The target was an sce7726 family protein from Xanthomonadaceae.

Target sequence: MNKLADKRIRSALKSHLARSTPVAILDEVRVHNGNAIADVVTVDEAVAHCYEIKGEGDEIRRIVRQGSFYDLAFIKTTLVTTLNHLPTATSIAPLHWGILVAMEGKSDVVFRRVRAARRSPYFNKEVALLTLWRSELISLCSGSDDQLKRLSREKLAAKIAVERPVKEITYHIGDLLVKRQTNRRWSLTM

Starting nanobody, numbered sequentially along the chain: QVKLEESGGGSVQAGGSLRLSCAASGHIRRNYIIGWFRQVPGKEREGVARILLARNSTWYADSVRDRFTISQDNAKNTVYLQMNSLKLEDTAIYYCTLLPLLTTSSSDEPDVWGQGTQVTVSS

In silico complex, binder last:
């Protein structure tokens, strides 16, 4: 069976996205306090962009529920799907979502942009900050480490959200996600 | 192709400071990561500090945190390592490197190594 499954689309998508030279491409980013996992996230100079993959055999209507989590956590979201799902995807995907269609090419998977992503009107500072680990949230706060370590992640996120504008928060989230990737790849263990 | 040339090494007494420079020739892209490694003779190379140029994001080994600062001068295509409060154990050959892009997943090895510069800390 030559279905365009999630794994084939994911590998090809990452190669496709690398051509625009983002700062980083991340896999399986946990968001919404772990309630959702973004398939692929790119980080560029301004935004983190979520790419949700629905292959030929996937249930496309699941994007309705998943989308509410992504719209709170990411500035931009793009659905990456297949021709058999395109009519339904166009009908049910939020208008601010981008849509890419994966297709069989001669030797590999290729992509056609159906529409570009626009900024989410539902972006939420606190929810986006819950993408970060406790130690990362503490690094964004002023105060004594002992006092900050007693706060829950939710309390830390709320504190930061009150103190900082969206632009600073999206920058710092992107920066910390990039630092995770670098640390995973080239450990500076002591 | 990018080439890296280190300078600024030398001898200094413990507690002193040195500033290493890494000059890049060629086109430096915004998503490049420049890293400093060091090697004590007979031991494995270890990472010291890294900078991602596009976001000016920095990382440090715990052994040098708060003593060393990595920075860039984009106009000169140069990355600096300011080394303060130097200790005897900081004695090593220091290498500037170009690390693989974060858009790839295949290689752990730096793509480019400089020739190295000796730093010697004496009591």
């Amino acid at each position: 069976m030559n279905k365009l499954a999630d794994k084939r689309i994911r590998s090809a998508l990452k190669s496709h996205l690398a051509r625009s030279t983002p700062v980083a491409i991340l896999d399986e980013v946990r968001v919404h306090n772990g309630n959702a996992i973004a398939d692929v996230v790119t980080v560029d100079e301004a935004v983190a962009h979520c790419y949700e993959i629905k292959g030929e055999g996937d249930e496309i209507r699941r994007i309705v529920r998943q989308g509410s989590f992504y719209d709170l956590a990411f500035i931009k979201t793009t659905l990456v799907t297949t021709l058999n799902h395109l009519p339904t995807a166009t009908s049910i995907a939020p208008l601010h979502w981008g849509i890419l269609v994966a297709m069989e090419g001669k030797s590999d998977v290729v992509f056609r942009r159906v529409r570009a992503a626009r900024r989410s009107p539902y972006f939420n500072k606190e929810v986006a900050l819950l993408t970060l680990w406790r130690s990362e949230l503490i690094s964004l706060c002023s105060g004594s480490d002992d006092q900050l370590k007693r706060l829950s992640r939710e309390k830390l996120a709320a504190k930061i959200a009150v103190e900082r504008p969206v632009k600073e928060i999206t920058y710092h989230i992107g920066d910390l996600l990039v630092k995770r990737q670098t640390n995973r790849r080239w450990s500076l263990t002591m | 192709q990018v080439k890296l040339e280190e300078s600024g090494g030398g001898s200094v007494q413990a507690g002193g400071s040195l500033r290493l420079s890494c000059a890049a020739s060629g086109h430096i892209r915004r998503n490049y990561i420049i890293g400093w490694f060091r090697q004590v003779p007979g031991k494995e190379r270890e990472g010291v500090a890294r900078i991602l140029l596009a976001r000016n994001s920095t990382w440090y080994a715990d052994s040098v945190r708060d003593r060393f600062t990595i920075s860039q001068d984009n106009a000169k295509n140069t990355v600096y390592l300011q080394m303060n409060s130097l200790k005897l154990e900081d004695t090593a050959i220091y290498y500037c490197t170009l690390l693989p892009l974060l858009t790839t997943s295949s290689s752990d090895e730096p793509d480019v190594w400089g020739q190295g510069t000796q730093v010697t800390v004496s009591s």

All structures and binding effects below were predicted by a model, and experiments might show otherwise.

The first round, T103A in the binder's CDR3, gave a predicted loss. T103 had rested against target P22, A24 and I25, and with alanine the model could not place the binder reliably. The smaller side chain probably covered too little of that nonpolar patch.

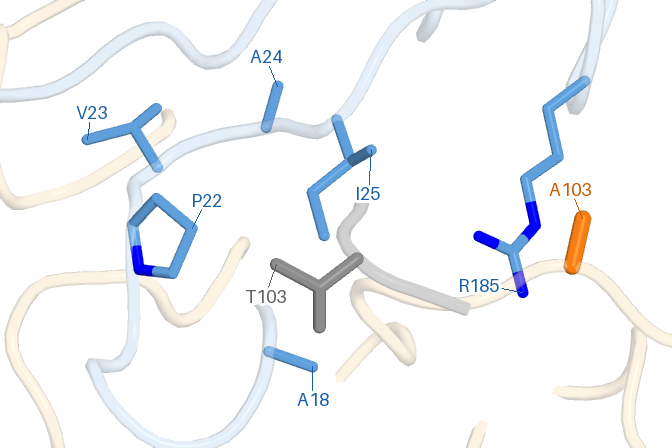
T103A overlaid on the parent's pose near target P22, A24 and I25, with the old side chain gray, the new one orange and target residues blue. Throughout, dashed lines are the polar contacts of just the one model drawn; the text follows the consensus of the predictions, so the two can differ.

R50K, in CDR2, also came out behind in the prediction. Arginine had lain against T182 and W186 on a target helix, whereas the lysine variant had no dependable pose. Lysine kept the charge, so the flat guanidinium group, which stacks well on aromatic rings, may have been what mattered.

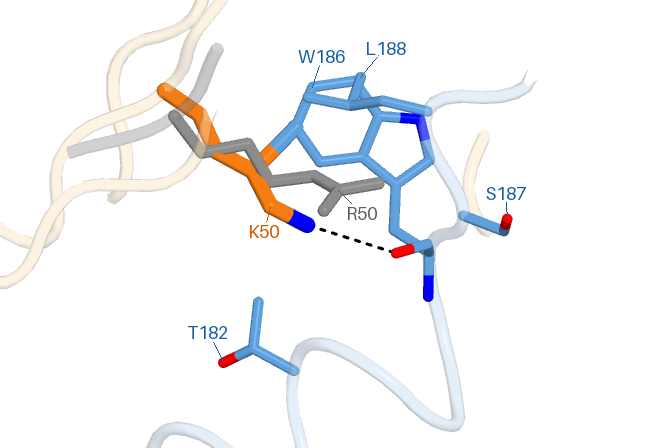
R50K beside target T182 and W186.

T104Y in CDR3 was computed to be strongly unfavorable. T104 had hydrogen-bonded to target R185 through its backbone, and the variant's binding mode was uncertain. Tyrosine has the same backbone groups, but its bulk may have pushed the loop out of position.

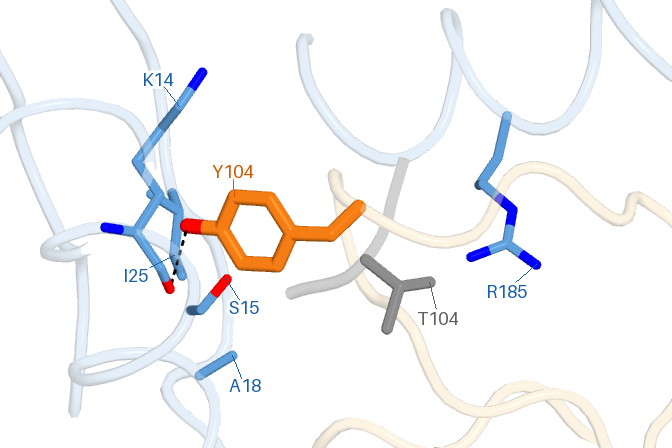
T104Y near target A18, I25 and R185.

L99R, also in CDR3, made a much poorer predicted binder. Leucine had given target W186 a nonpolar partner, and no convincing complex emerged with arginine. A positive charge so near target R185 was a plausible cause.

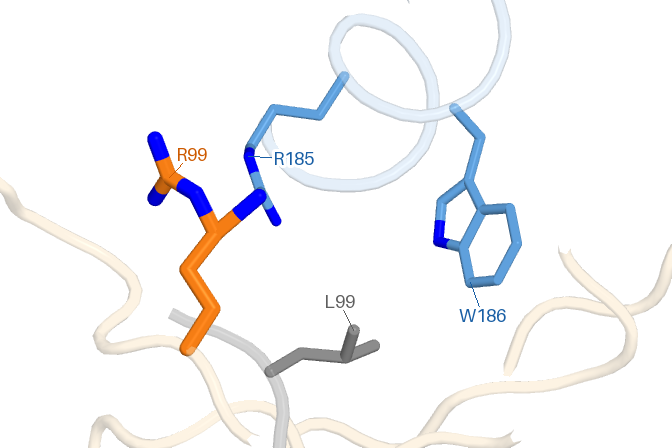
L99R next to target R185 and W186.

In CDR1, R30L brought a large predicted loss. R30 had formed a salt bridge with E45 in a target loop, which leucine could not do. The binder's placement became uncertain, suggesting that the charge pair helped anchor it.

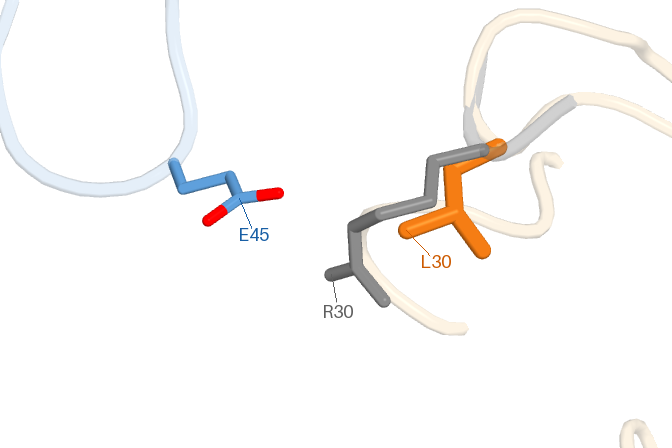
R30L overlaid on the parent's pose beside target E45.

R55N in CDR2 was predicted to destabilize the complex greatly. Arginine had touched target V23, Y171 and D175 while hydrogen-bonding to the backbone of D44, E45 and Y171. The variant found no reliable pose, perhaps because asparagine was too short to span the gap between these loop and helix residues.

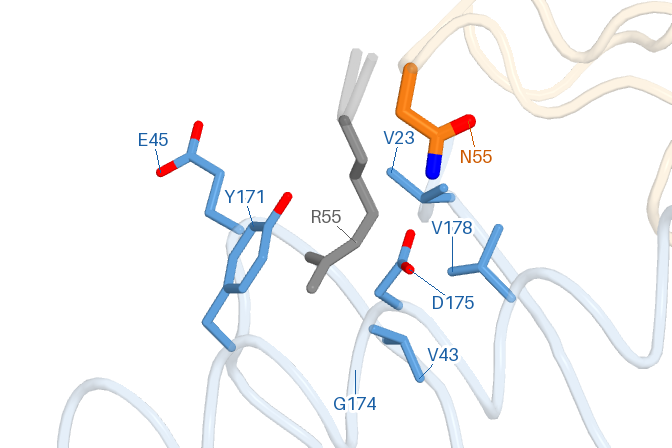
R55N among target V23, E45, Y171 and D175.

At the same position, R55Y produced a large predicted gain. Tyrosine gave up arginine's hydrogen bonds to the backbone of target D44 and Y171 but kept the one to E45. It still touched V23, Y171 and D175, and now also lay against E45, G174 and V178. A rigid ring with a polar tip apparently fitted this site better than flexible arginine or short asparagine. Elsewhere, binder D108 gained a salt bridge with target R185, while binder L99 left target W186. This variant became the parent.

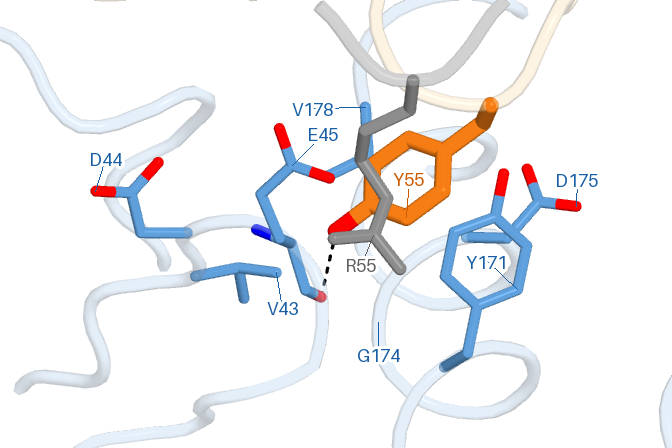
R55Y among target E45, Y171, G174, D175 and V178.

P100S in CDR3 came out far ahead in the prediction. Proline and serine both made a backbone hydrogen bond to target R185, so the local contact did not explain the result. The pose shifted, however: binder R30 added a salt bridge to target D44, binder N31 moved its hydrogen bond from the backbone of target T21 to that of P22, and binder I33 met target T182, which binder L102 left. Releasing proline's constraint may have let the loop settle differently. The new parent carried both R55Y and P100S.

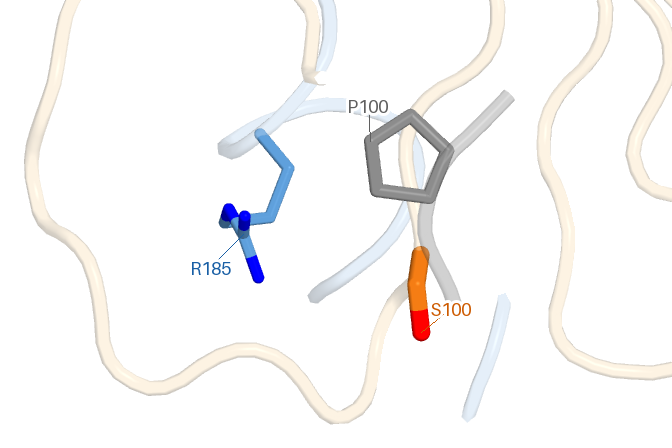
P100S beside target R185.

P110K, later in CDR3, was computed to be highly unfavorable. Proline had rested on target T189, while lysine made no lasting contact with the target. Binder Y55 also lost its hold on target E45, despite new packing by binder T97 and L99 on target W186. Proline may have supplied both a contact and a useful loop shape.

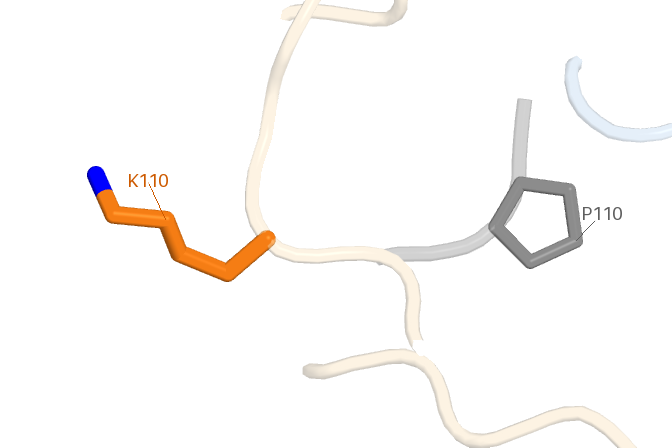
P110K with the parent overlaid on the new pose, and no target residue close enough to be drawn.

With S57W in CDR2, the design became a far poorer predicted binder. Serine had only grazed target D175 and K179, and tryptophan pressed against both as well as V178. Yet binder N31 and Y55 lost their hydrogen bonds to the backbone of target P22 and E45, respectively, and framework F37 left target M190. The large ring seemed to make its contacts at the expense of better ones.

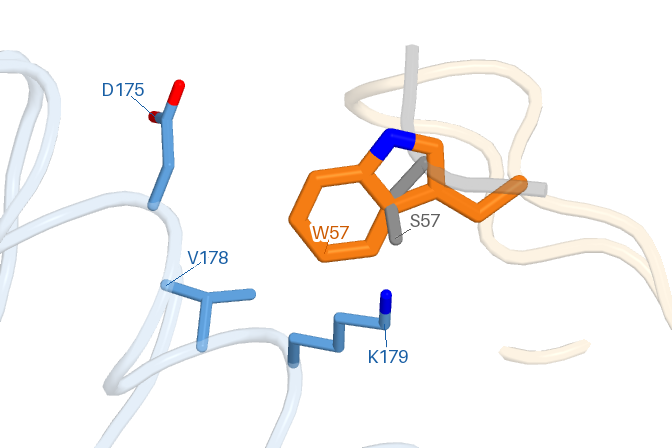
S57W against target D175, V178 and K179.

A54G in CDR2 led to a large predicted loss. The alanine methyl had touched V23 on a target strand, and glycine kept no stable contact. Neighboring binder Y55 picked up V23 but lost target E45 and Y171, suggesting that alanine had helped hold the tyrosine in place.

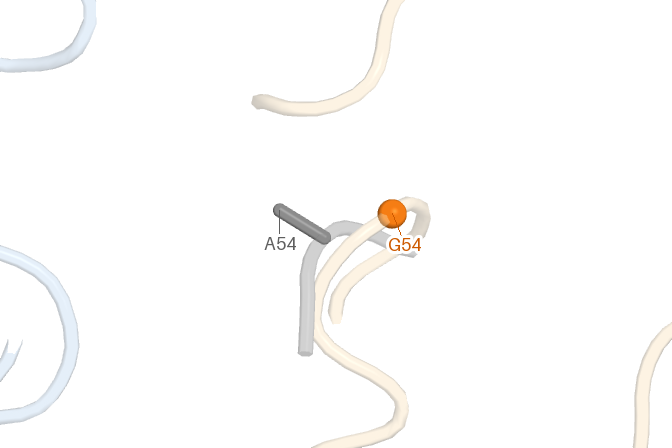
A54G with the parent overlaid on the new pose, and no target residue near enough to be shown.

The reversion Y55R fell far behind the parent in the prediction. It removed the ring that had fitted between target E45 and the helix from Y171 to V178, and the complex was no longer modelled with confidence. Tyrosine's advantage over arginine therefore held with serine at binder position 100 too.

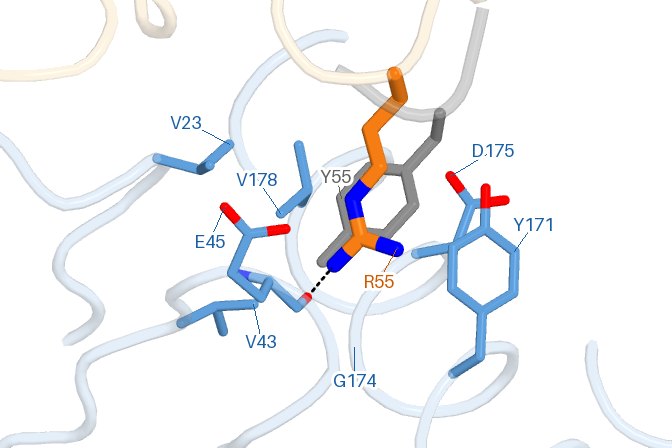
Y55R among target E45, Y171, G174, D175 and V178.

L52N in CDR2 was predicted to destabilize the complex markedly. Leucine had only brushed target V178 and T182, and asparagine similarly brushed D175 and V178, so direct contacts explained little. Further away, binder N31 lost its hydrogen bond to target P22, and binder F37 came off target T189 and M190. Leucine may have supported the binder's overall orientation.

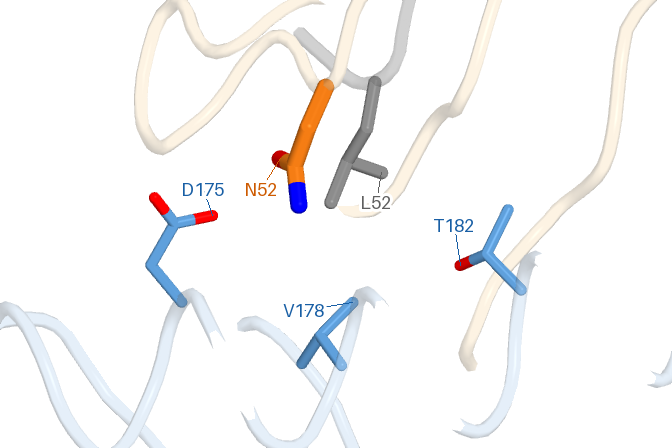
L52N near target D175, V178 and T182.

L102F in CDR3 was computed to be very unfavorable. Leucine had nestled against target T21, P22, A24 and I25, but phenylalanine only skimmed A18, P22 and V23. Binder S100 and T103 also lost their backbone hydrogen bonds to target R185. The ring probably fitted the patch poorly and displaced the loop.

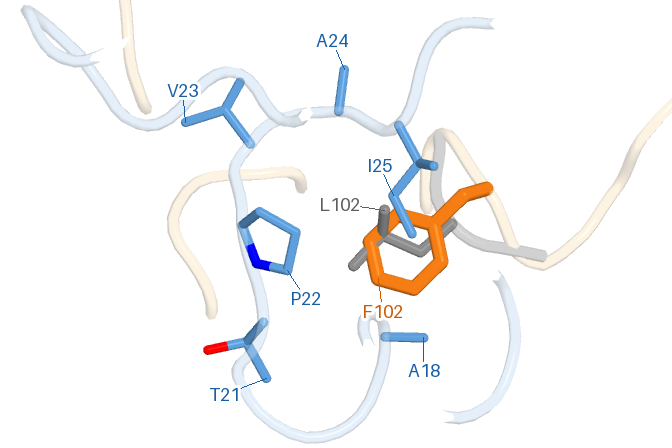
L102F near target A18 and the stretch from T21 to I25.

S100G gave a large predicted loss. Serine's hydrogen bond to target R185 had used its backbone, yet the glycine variant had no trustworthy pose. Since serine outperformed both proline and glycine, CDR3 may have needed some freedom here, but less than glycine allowed.

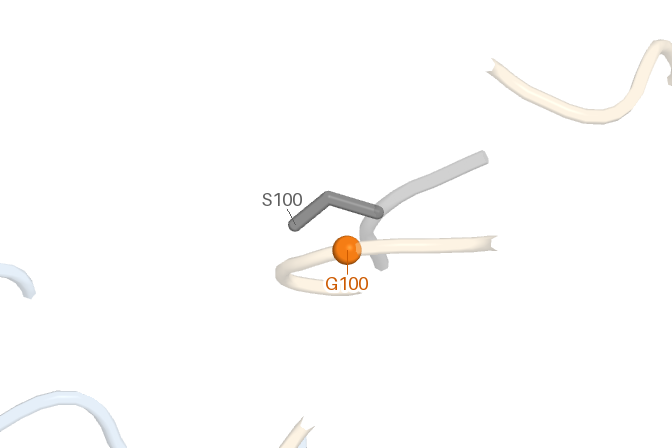
S100G, with no target residue within drawing range.

A54M yielded a much poorer predicted binder. Alanine's small contact with target V23 gave way to an unresolved binding mode, possibly because methionine crowded the site. Together with A54G, this pointed to a space suited to a methyl group.

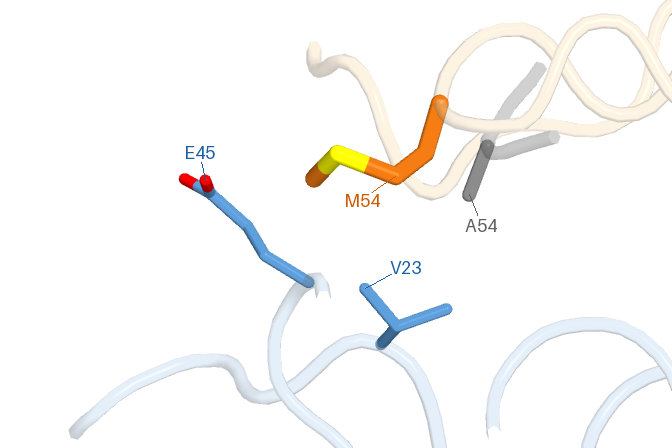
A54M beside target V23 and E45.

L102N came out far behind in the prediction. It put a polar amide where leucine had covered target T21, P22, A24 and I25, and the model settled on no clear pose. With phenylalanine also disfavored, the patch appeared to select for both nonpolar character and shape.

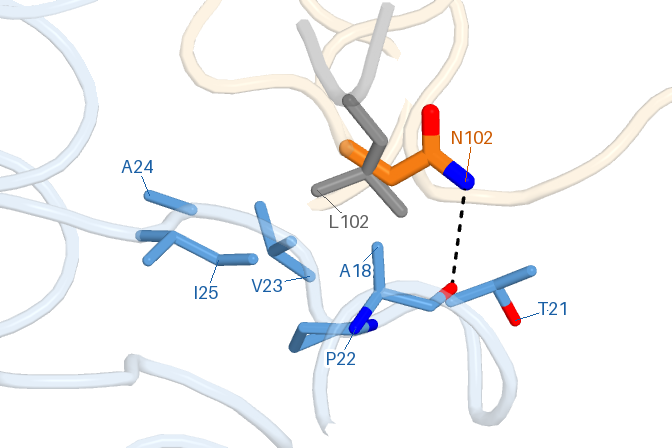
L102N near target T21, P22, A24 and I25.

The best design was the parent carrying R55Y and P100S, a far better predicted binder than the start, with a confidently modelled interface.

Final sequence: QVKLEESGGGSVQAGGSLRLSCAASGHIRRNYIIGWFRQVPGKEREGVARILLAYNSTWYADSVRDRFTISQDNAKNTVYLQMNSLKLEDTAIYYCTLLSLLTTSSSDEPDVWGQGTQVTVSS

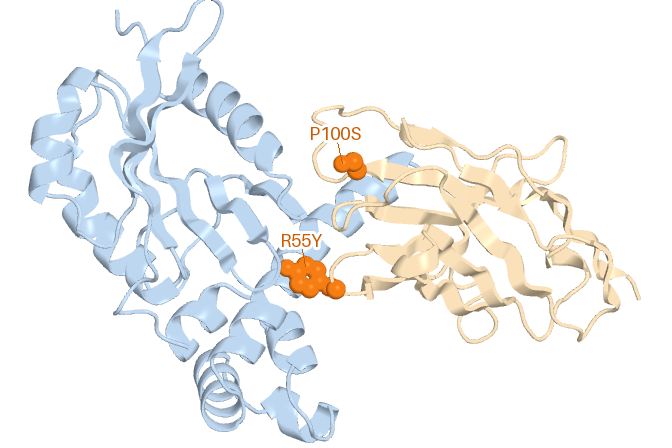
The final complex, with the target pale blue, the binder pale orange and the side chains changed by R55Y and P100S as orange spheres.

Overall, the predictions favored a binder that joined the target's T21–I25 stretch, its acidic D44–E45 pair and its C-terminal helix. Tyrosine at binder position 55 bridged target E45 and the helix face from Y171 to V178, while binder R30 paired with the acidic residues. The T21–I25 stretch suited leucine at binder position 102 and alanine at 54, with binder N31 bonding to its backbone. Further along the helix, the model preferred binder R50 against target T182 and W186, leucine at binder position 99 beside target R185, and proline at 110 against target T189. Binder S100 and T103 hydrogen-bonded to target R185, and framework F37 covered target W186, T189 and M190.

The predictions disfavored extra bulk at binder positions 54, 57, 102 and 104, glycine at 54 or 100, and alanine at 103. They also went against replacing the leucines at 52, 99 and 102 with polar or charged residues, or giving up the arginines at 30 and 50. Added local packing was not enough when the hydrogen bonds to the target's backbone were lost along the way.